The starting design is a helical minibinder of 87 residues, set against a bacteriocin-protection protein, or possibly one domain of it.

Target: MEIGKTIWFKSRKDFRKWLQKNNNRKEYLWLGFYKRHIKKTGILYPEAVEEALCFGWIDGILKRIDDQKHVIRFSPRRPKSVWSPHNINRVKKLIKQKKMRKASRQIIPQPILKKLEK

Starting design: MTEEEIDAKEERLFELLERFRDGDKEALPEILALRKELAEALGVPPLASHYKAIETGDADYGYEALAEYAFSLVFYRAGDLFEEELR

Predicted complex (target, then binder):
Amino acid sequence: MEIGKTIWFKSRKDFRKWLQKNNNRKEYLWLGFYKRHIKKTGILYPEAVEEALCFGWIDGILKRIDDQKHVIRFSPRRPKSVWSPHNINRVKKLIKQKKMRKASRQIIPQPILKKLEK
Amino acid sequence: MTEEEIDAKEERLFELLERFRDGDKEALPEILALRKELAEALGVPPLASHYKAIETGDADYGYEALAEYAFSLVFYRAGDLFEEELR
Repeated sequence: MEIGKTIWFKSRKDFRKWLQKNNNRKEYLWLGFYKRHIKKTGILYPEAVEEALCFGWIDGILKRIDDQKHVIRFSPRRPKSVWSPHNINRVKKLIKQKKMRKASRQIIPQPILKKLEK
Repeated sequence: MTEEEIDAKEERLFELLERFRDGDKEALPEILALRKELAEALGVPPLASHYKAIETGDADYGYEALAEYAFSLVFYRAGDLFEEELR
């Protein structure tokens, strides 16, 4: 899969703003990440995953650009995708923090939703 | 292991992950072996319980879990994940 539109966000807030505008309008986005030991910039990978999950988006493909940079493709989660245990835990935390959007919670499969309430 | 050897094994790992995503389930054993080898070389700490099921090689967990398992190694090496986030 070829790398498409790419954005290097300066903060998780900037990515959240992009998601607020685009989560139901765009099919994907490639997020750029500088390696922290090379350049101390912008959004961290864990932050990006959390913001994406709040909007029903998920990371899926990592590509190395060079010794300094990676890109990861984020896109809407497919309705029947198999959830990782780690993302179940992340979403549980995000719900407690009141960061999960109502629309995103409504598409969670019932068995997973029950795990999130425990 | 040299930095060049780690880079080459990471590139192989990403290739295998894309093949697994595209339906080549026979890629799974090499994915797990490479991840284990790289984790040892990089000093990645023991995984949290939510990763342990992936290490059993159960393909029913799917691509999302497997990719996270591999990506955690890459971002730990890059300084973007800390030890506490892997536990």

The binder's fourth helix supplies most of the interface, running from the target's W83 and S84, across its strand residues I61 and L62, to its K35. The first helix lies alongside, pairing acidic side chains with the target's K63 and R64. Every structure and outcome here is computed, and none has been measured.

What happens with K25->E + F71->Y? The pair is predicted to be very harmful. Binder K25 has no steady contact, while F71 rests on the target's I61 and L62. With both changed, the binder cannot be placed reliably, and this candidate alone cannot tell us which change is responsible.

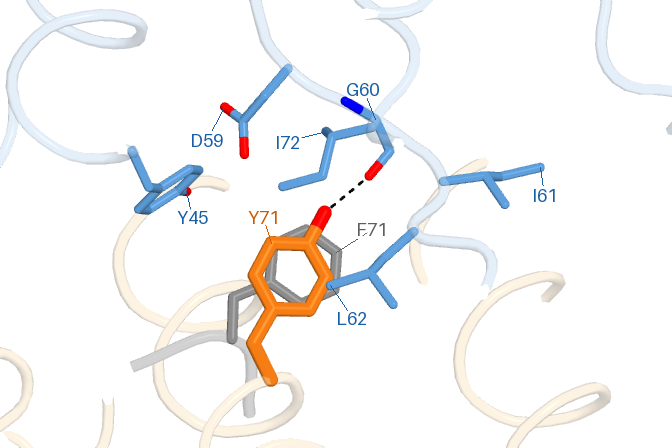
F71->Y near target Y45, I61 and L62, with the old side chain gray, the new one orange and target residues blue. Only one of the repeated predictions is pictured each time, with dashes for its possible hydrogen bonds; a bond that most other predictions lack is treated as absent in the text.

How does D7->S fare? It is predicted to be severely harmful. Binder D7 forms a salt bridge with target R64, despite lying near the target's acidic D67. Serine carries no charge, and losing that bridge may be why no dependable pose emerges.

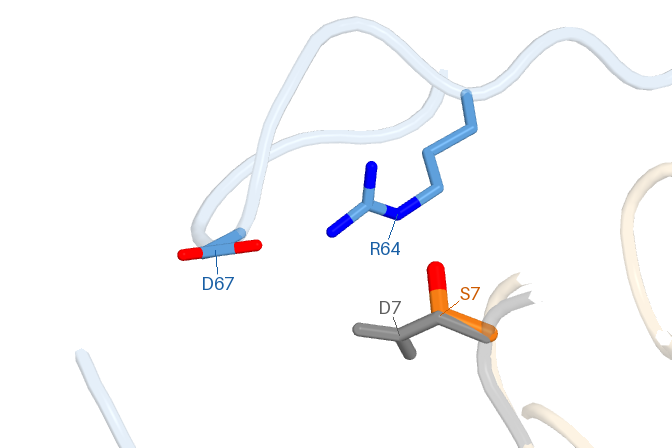
D7->S, laid onto the earlier pose, beside target R64 and D67.

And if a charge is reversed, with E64->R? The prediction is strongly harmful. Binder E64 nestles against the target's I58, W83 and S84, pairs with its R77 and hydrogen-bonds to its N87. Arginine leaves the placement uncertain, plausibly because it brings a positive charge up to another.

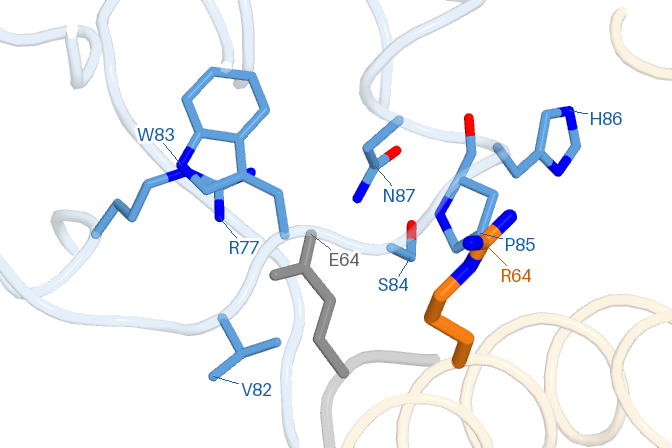
E64->R, laid onto the earlier pose, among target R77, W83, S84 and N87.

What about F75->M? This change is predicted to be harmful. Binder F75 lies against the target's Y45, L62 and I72; methionine keeps Y45 and I72 but trades L62 for H70. Binder D80 also leaves target R36, although binder E11 gains a salt bridge to target R64. A flat ring probably fills this patch better than a flexible chain.

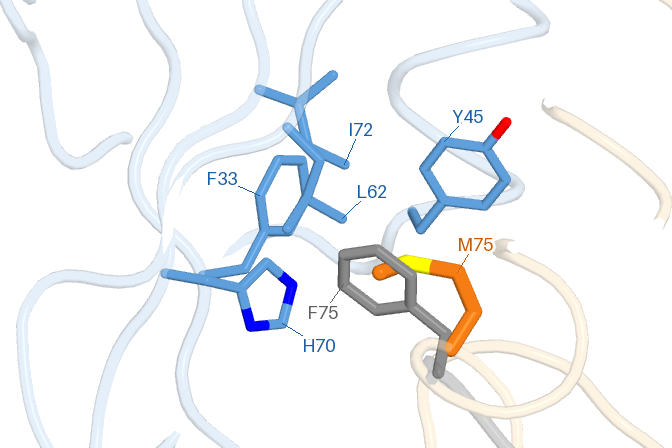
F75->M with target Y45, L62, H70 and I72.

Where does E64->N + E85->D lead? Together they are predicted to be harmful. Binder N64 only grazes the target's I58, S81 and V82, with no link to its R77 or N87. Binder position 85 goes from brushing target H86 to a backbone hydrogen bond with it. The lost glutamate network is the likelier cause, though the changes are not separated.

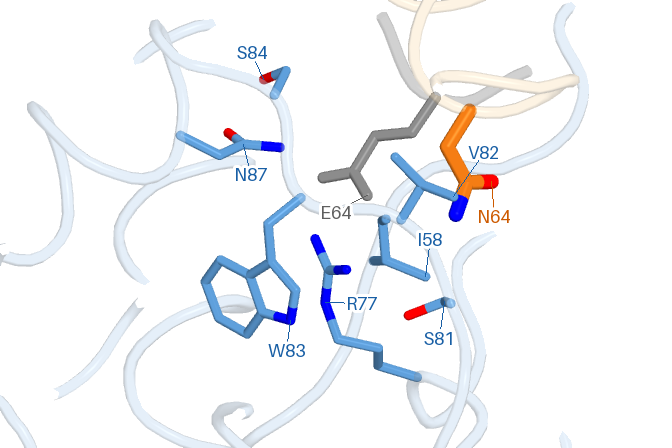
E64->N with target I58, R77, S81, V82 and N87.

What would you expect from R21->L + A78->E? The computed effect is very harmful. In the current lead, still the starting design, R21 leans on target I61, while A78 touches target K35 and hydrogen-bonds through its backbone to target H37. The candidate has no trustworthy pose, and either change could be the cause.

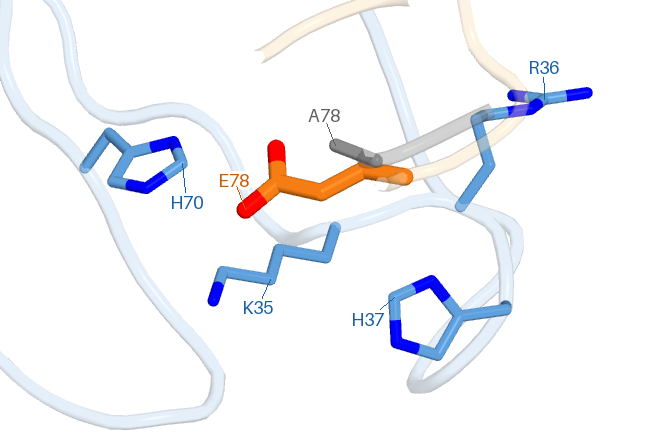
A78->E, laid onto the earlier pose, near target K35, R36 and H37.

What does D80->A do? It is predicted to be highly harmful. Binder D80 sits in a loop against target R36, and with alanine the docking becomes uncertain. An acidic side chain presumably suits this basic neighbour in a way that a methyl group cannot.

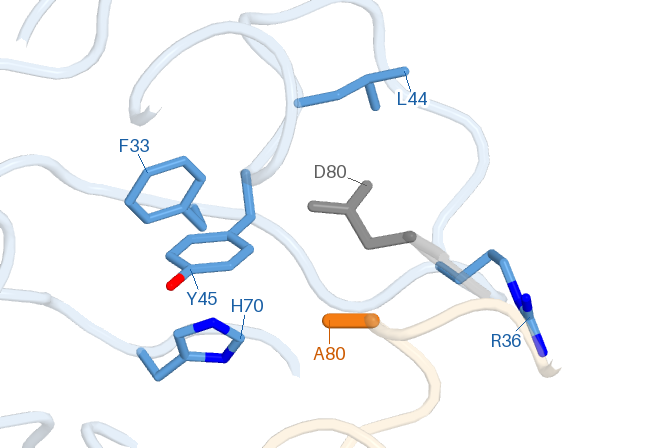
D80->A with target R36, Y45 and H70.

How about R21->A + E85->V? This combination is predicted to be strongly harmful. It shortens the binder side chain that reaches target I61 and replaces one that skims target H86. No reliable pose remains to show which matters more.

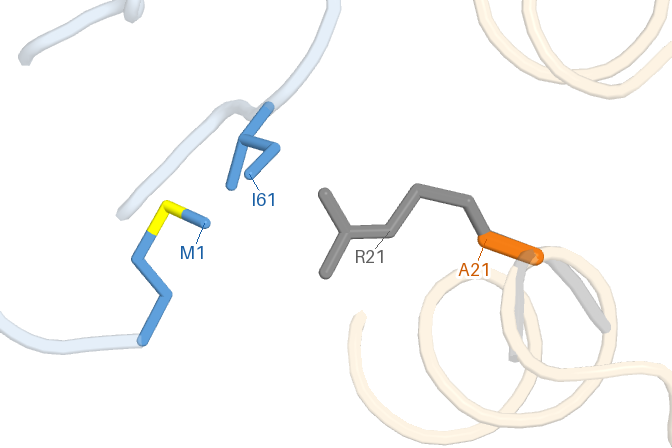
R21->A, laid onto the earlier pose, beside target M1 and I61.

What follows from A65->D? The change is predicted to be severely harmful. Binder A65 fits against target S84, and aspartate leaves the complex poorly defined. It may be too large for the gap, or add unwelcome charge beside the binder's own E64 and E68.

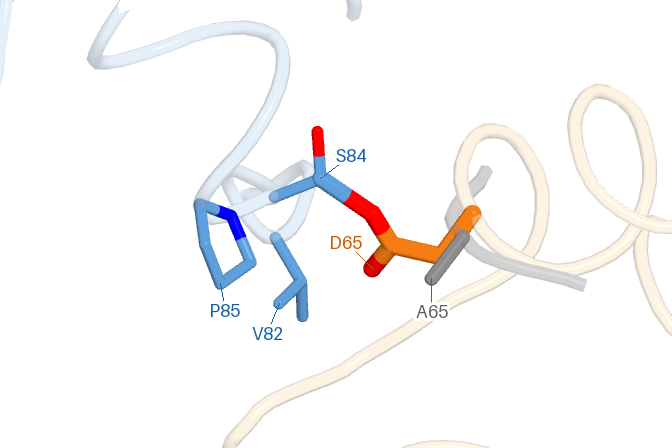
A65->D facing target V82, S84 and P85.

What does R21->L do by itself? Alone, it is predicted to be very harmful. Leucine might seem a natural partner for target I61, yet the binder has no dependable placement. Arginine's reach or charge appears to supply something that a shorter hydrophobic group does not.

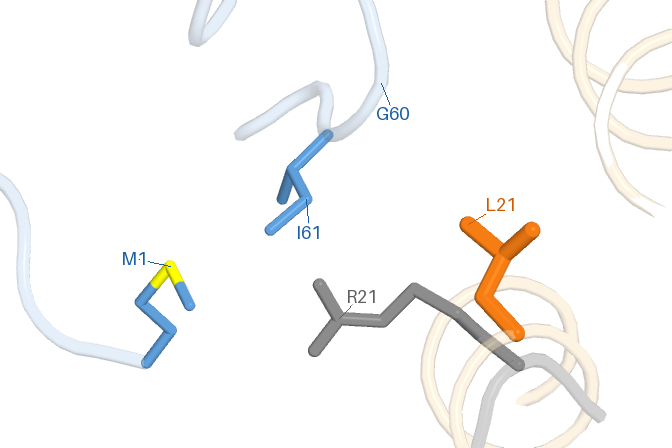
R21->L, laid onto the earlier pose, near target M1, G60 and I61.

And two glutamines, Y63->Q + E64->Q? They are predicted to be highly harmful. Binder Y63 lies on target G60 and hydrogen-bonds to its backbone. Glutamine removes that ring, while at position 64 it keeps glutamate's shape without the charge that pairs with target R77. Either loss could account for the uncertain pose.

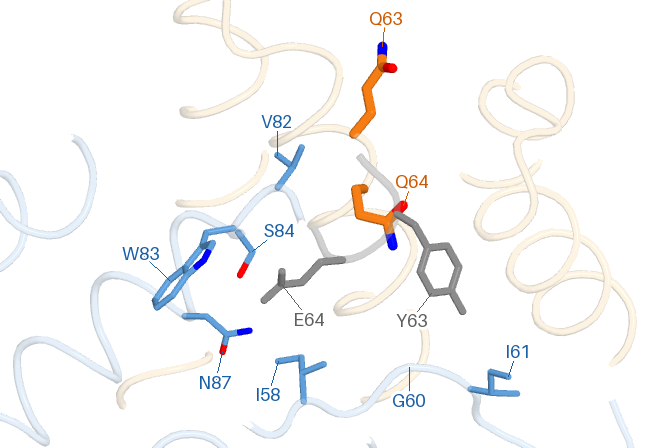
Y63->Q + E64->Q, laid onto the earlier pose, with target I58, G60, W83, S84 and N87.

How does the interface take E64->L? The predicted result is strongly harmful. Leucine touches the target's V82 and S84 but cannot make glutamate's polar links. The binder shifts: its D7 finds target K35, while its E18 loses target K63 and its Y63 loses target G60. This suggests that E64 helps hold the whole binder in register.

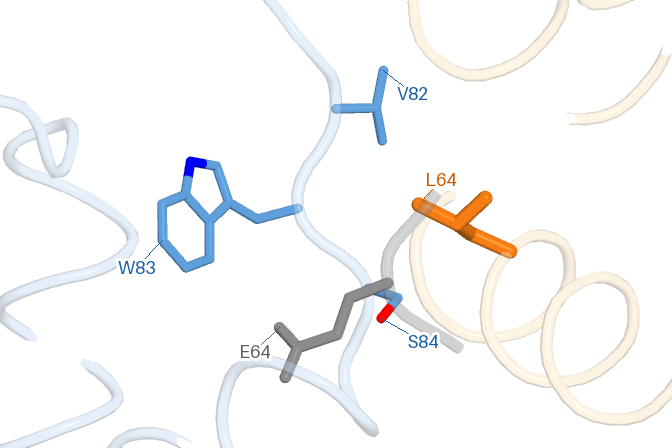
E64->L, with the old binder laid onto the new pose, beside target V82, W83 and S84.

What comes of D80->Y + E85->N? The candidate's changes are predicted to be harmful. Binder position 80 gives up target R36 for a hydrogen bond to the backbone of target Y34, and binder G79 now bonds to R36 through its backbone. Binder N85, like the glutamate before it, hardly meets target H86. Perhaps the new bonds do not repay the lost aspartate, but neither change is tested alone.

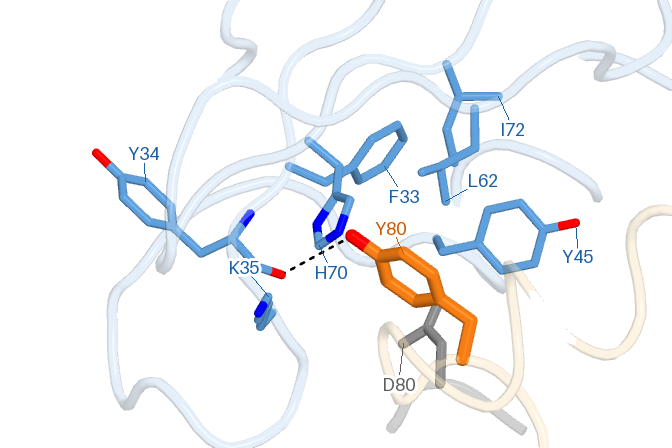
D80->Y, with the old binder laid onto the new pose, near target Y34, K35 and Y45.

What of D7->I? It is predicted to be severely harmful. As with serine, no convincing pose is found. A polar and a hydrophobic replacement fare alike, which points to the charge facing target R64 as the useful feature.

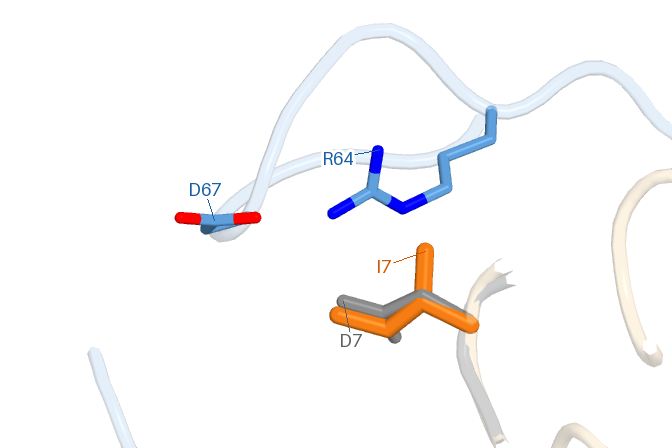
D7->I, laid onto the earlier pose, beside target R64 and D67.

Does F14->L make a difference? It does, and is predicted to be very harmful. Leucine touches target L62 just as phenylalanine does, and the binder even adds contacts, from its E18 to target I61 and from its E85 to target P46. The contacts do not explain this result.

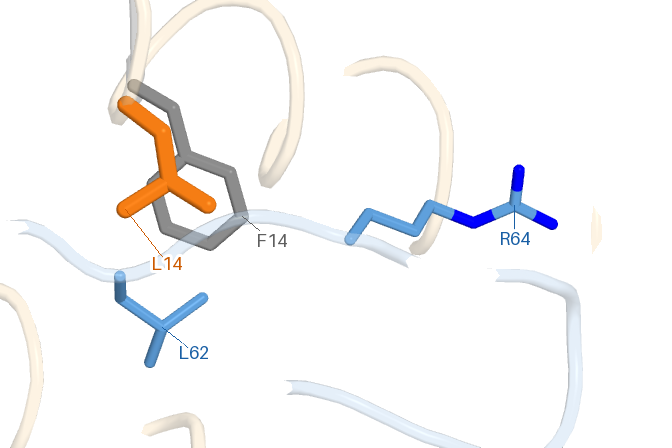
F14->L with target L62 and R64.

What happens with E11->D + L86->F? The pair is predicted to be helpful, and this candidate becomes the current lead. Binder E11 has no steady partner, whereas D11 forms a salt bridge with target R64, against which binder D7 now packs. Binder position 86 makes no lasting contact before or after. The new bridge is a plausible reason, though a contribution from F86 cannot be excluded.

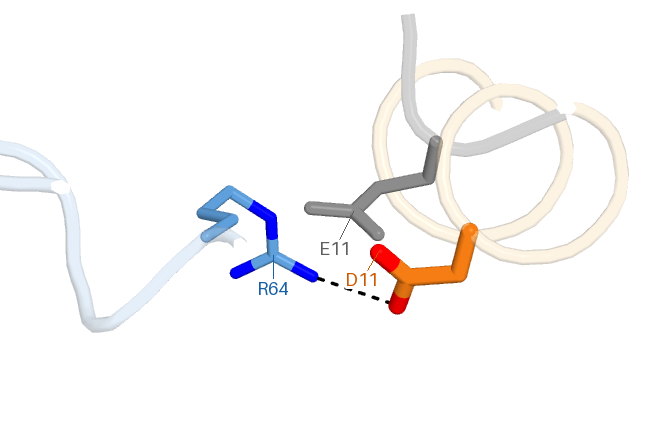
E11->D facing target R64.

On this background, what does F71->Y do? It is predicted to be helpful, and joins the current lead. The ring stays on the target's I61 and L62, and the added hydroxyl hydrogen-bonds to the backbone of L62. That bond may outweigh the contacts lost between binder Y63 and target G60, and between binder V74 and target H70. The first candidate also carried this tyrosine, so its outcome probably reflects K25->E or the different background.

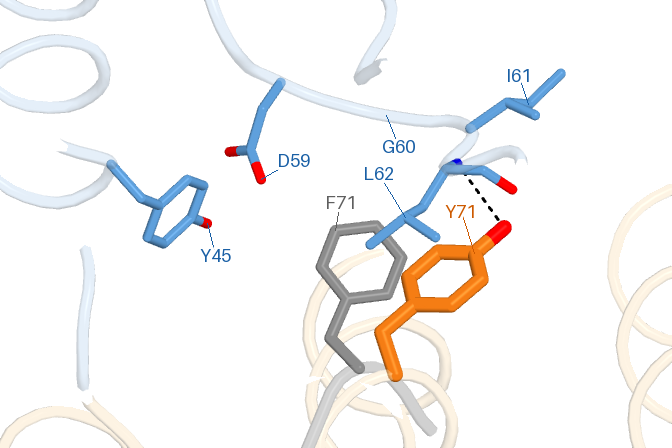
F71->Y with target G60, I61 and L62.

And L81->Y? Relative to the current lead, it is predicted to be harmful. Binder L81 sits against target P46, which tyrosine scarcely touches. Binder E85 also loses P46, and binder Y71 loses target I61. New hydrogen bonds to the target's H86 and N87 apparently do not make up for the looser packing.

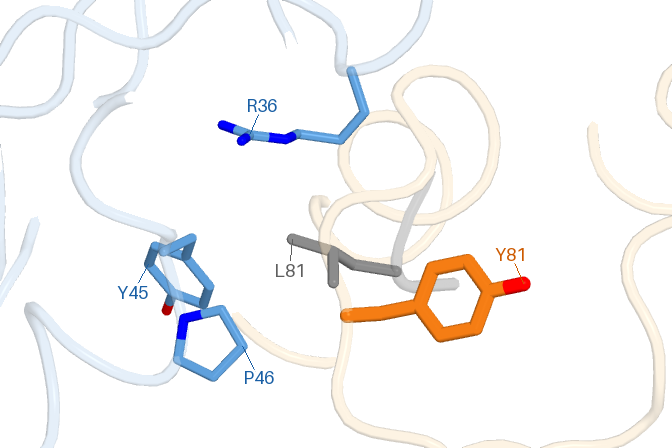
L81->Y near target R36, Y45 and P46.

The best design therefore carries E11->D + F71->Y + L86->F, a set predicted to be very helpful compared with the start, and its modelled interface is confident.

Final design: MTEEEIDAKEDRLFELLERFRDGDKEALPEILALRKELAEALGVPPLASHYKAIETGDADYGYEALAEYAYSLVFYRAGDLFEEEFR

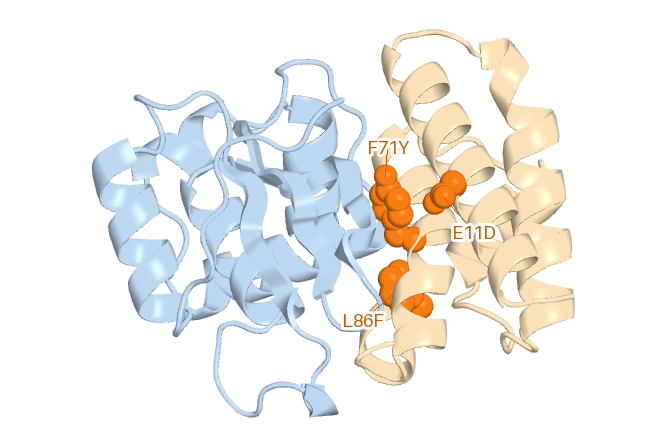
The final complex, with the target pale blue, the binder pale orange and the changed side chains D11, Y71 and F86 as orange spheres.

What, then, does this target want? The predictions favor acidic side chains facing its basic ones. Binder D7, E10 and D11 gather around target R64, while binder E18, D80 and E85 pair with target K63, R36 and R90 respectively. Binder position 64 favors glutamate, which packs against target W83 while engaging the target's R77, S84 and N87.

Between these charges, the predictions favor aromatic and hydrophobic packing: tyrosine at binder position 71 to cover target I61 and L62 and bond to the backbone, phenylalanine at 75 against target Y45, and leucine at 81 against target P46. They also favor keeping the binder's long R21 by target I61, its small A65 by target S84, and its F14, whose role the contacts leave unclear. The changes to avoid, as modelled, are removing the acid at binder positions 7, 64 or 80, replacing the rings at 14 or 75 with leucine or methionine respectively, shortening R21, and putting aspartate at 65 or tyrosine at 81.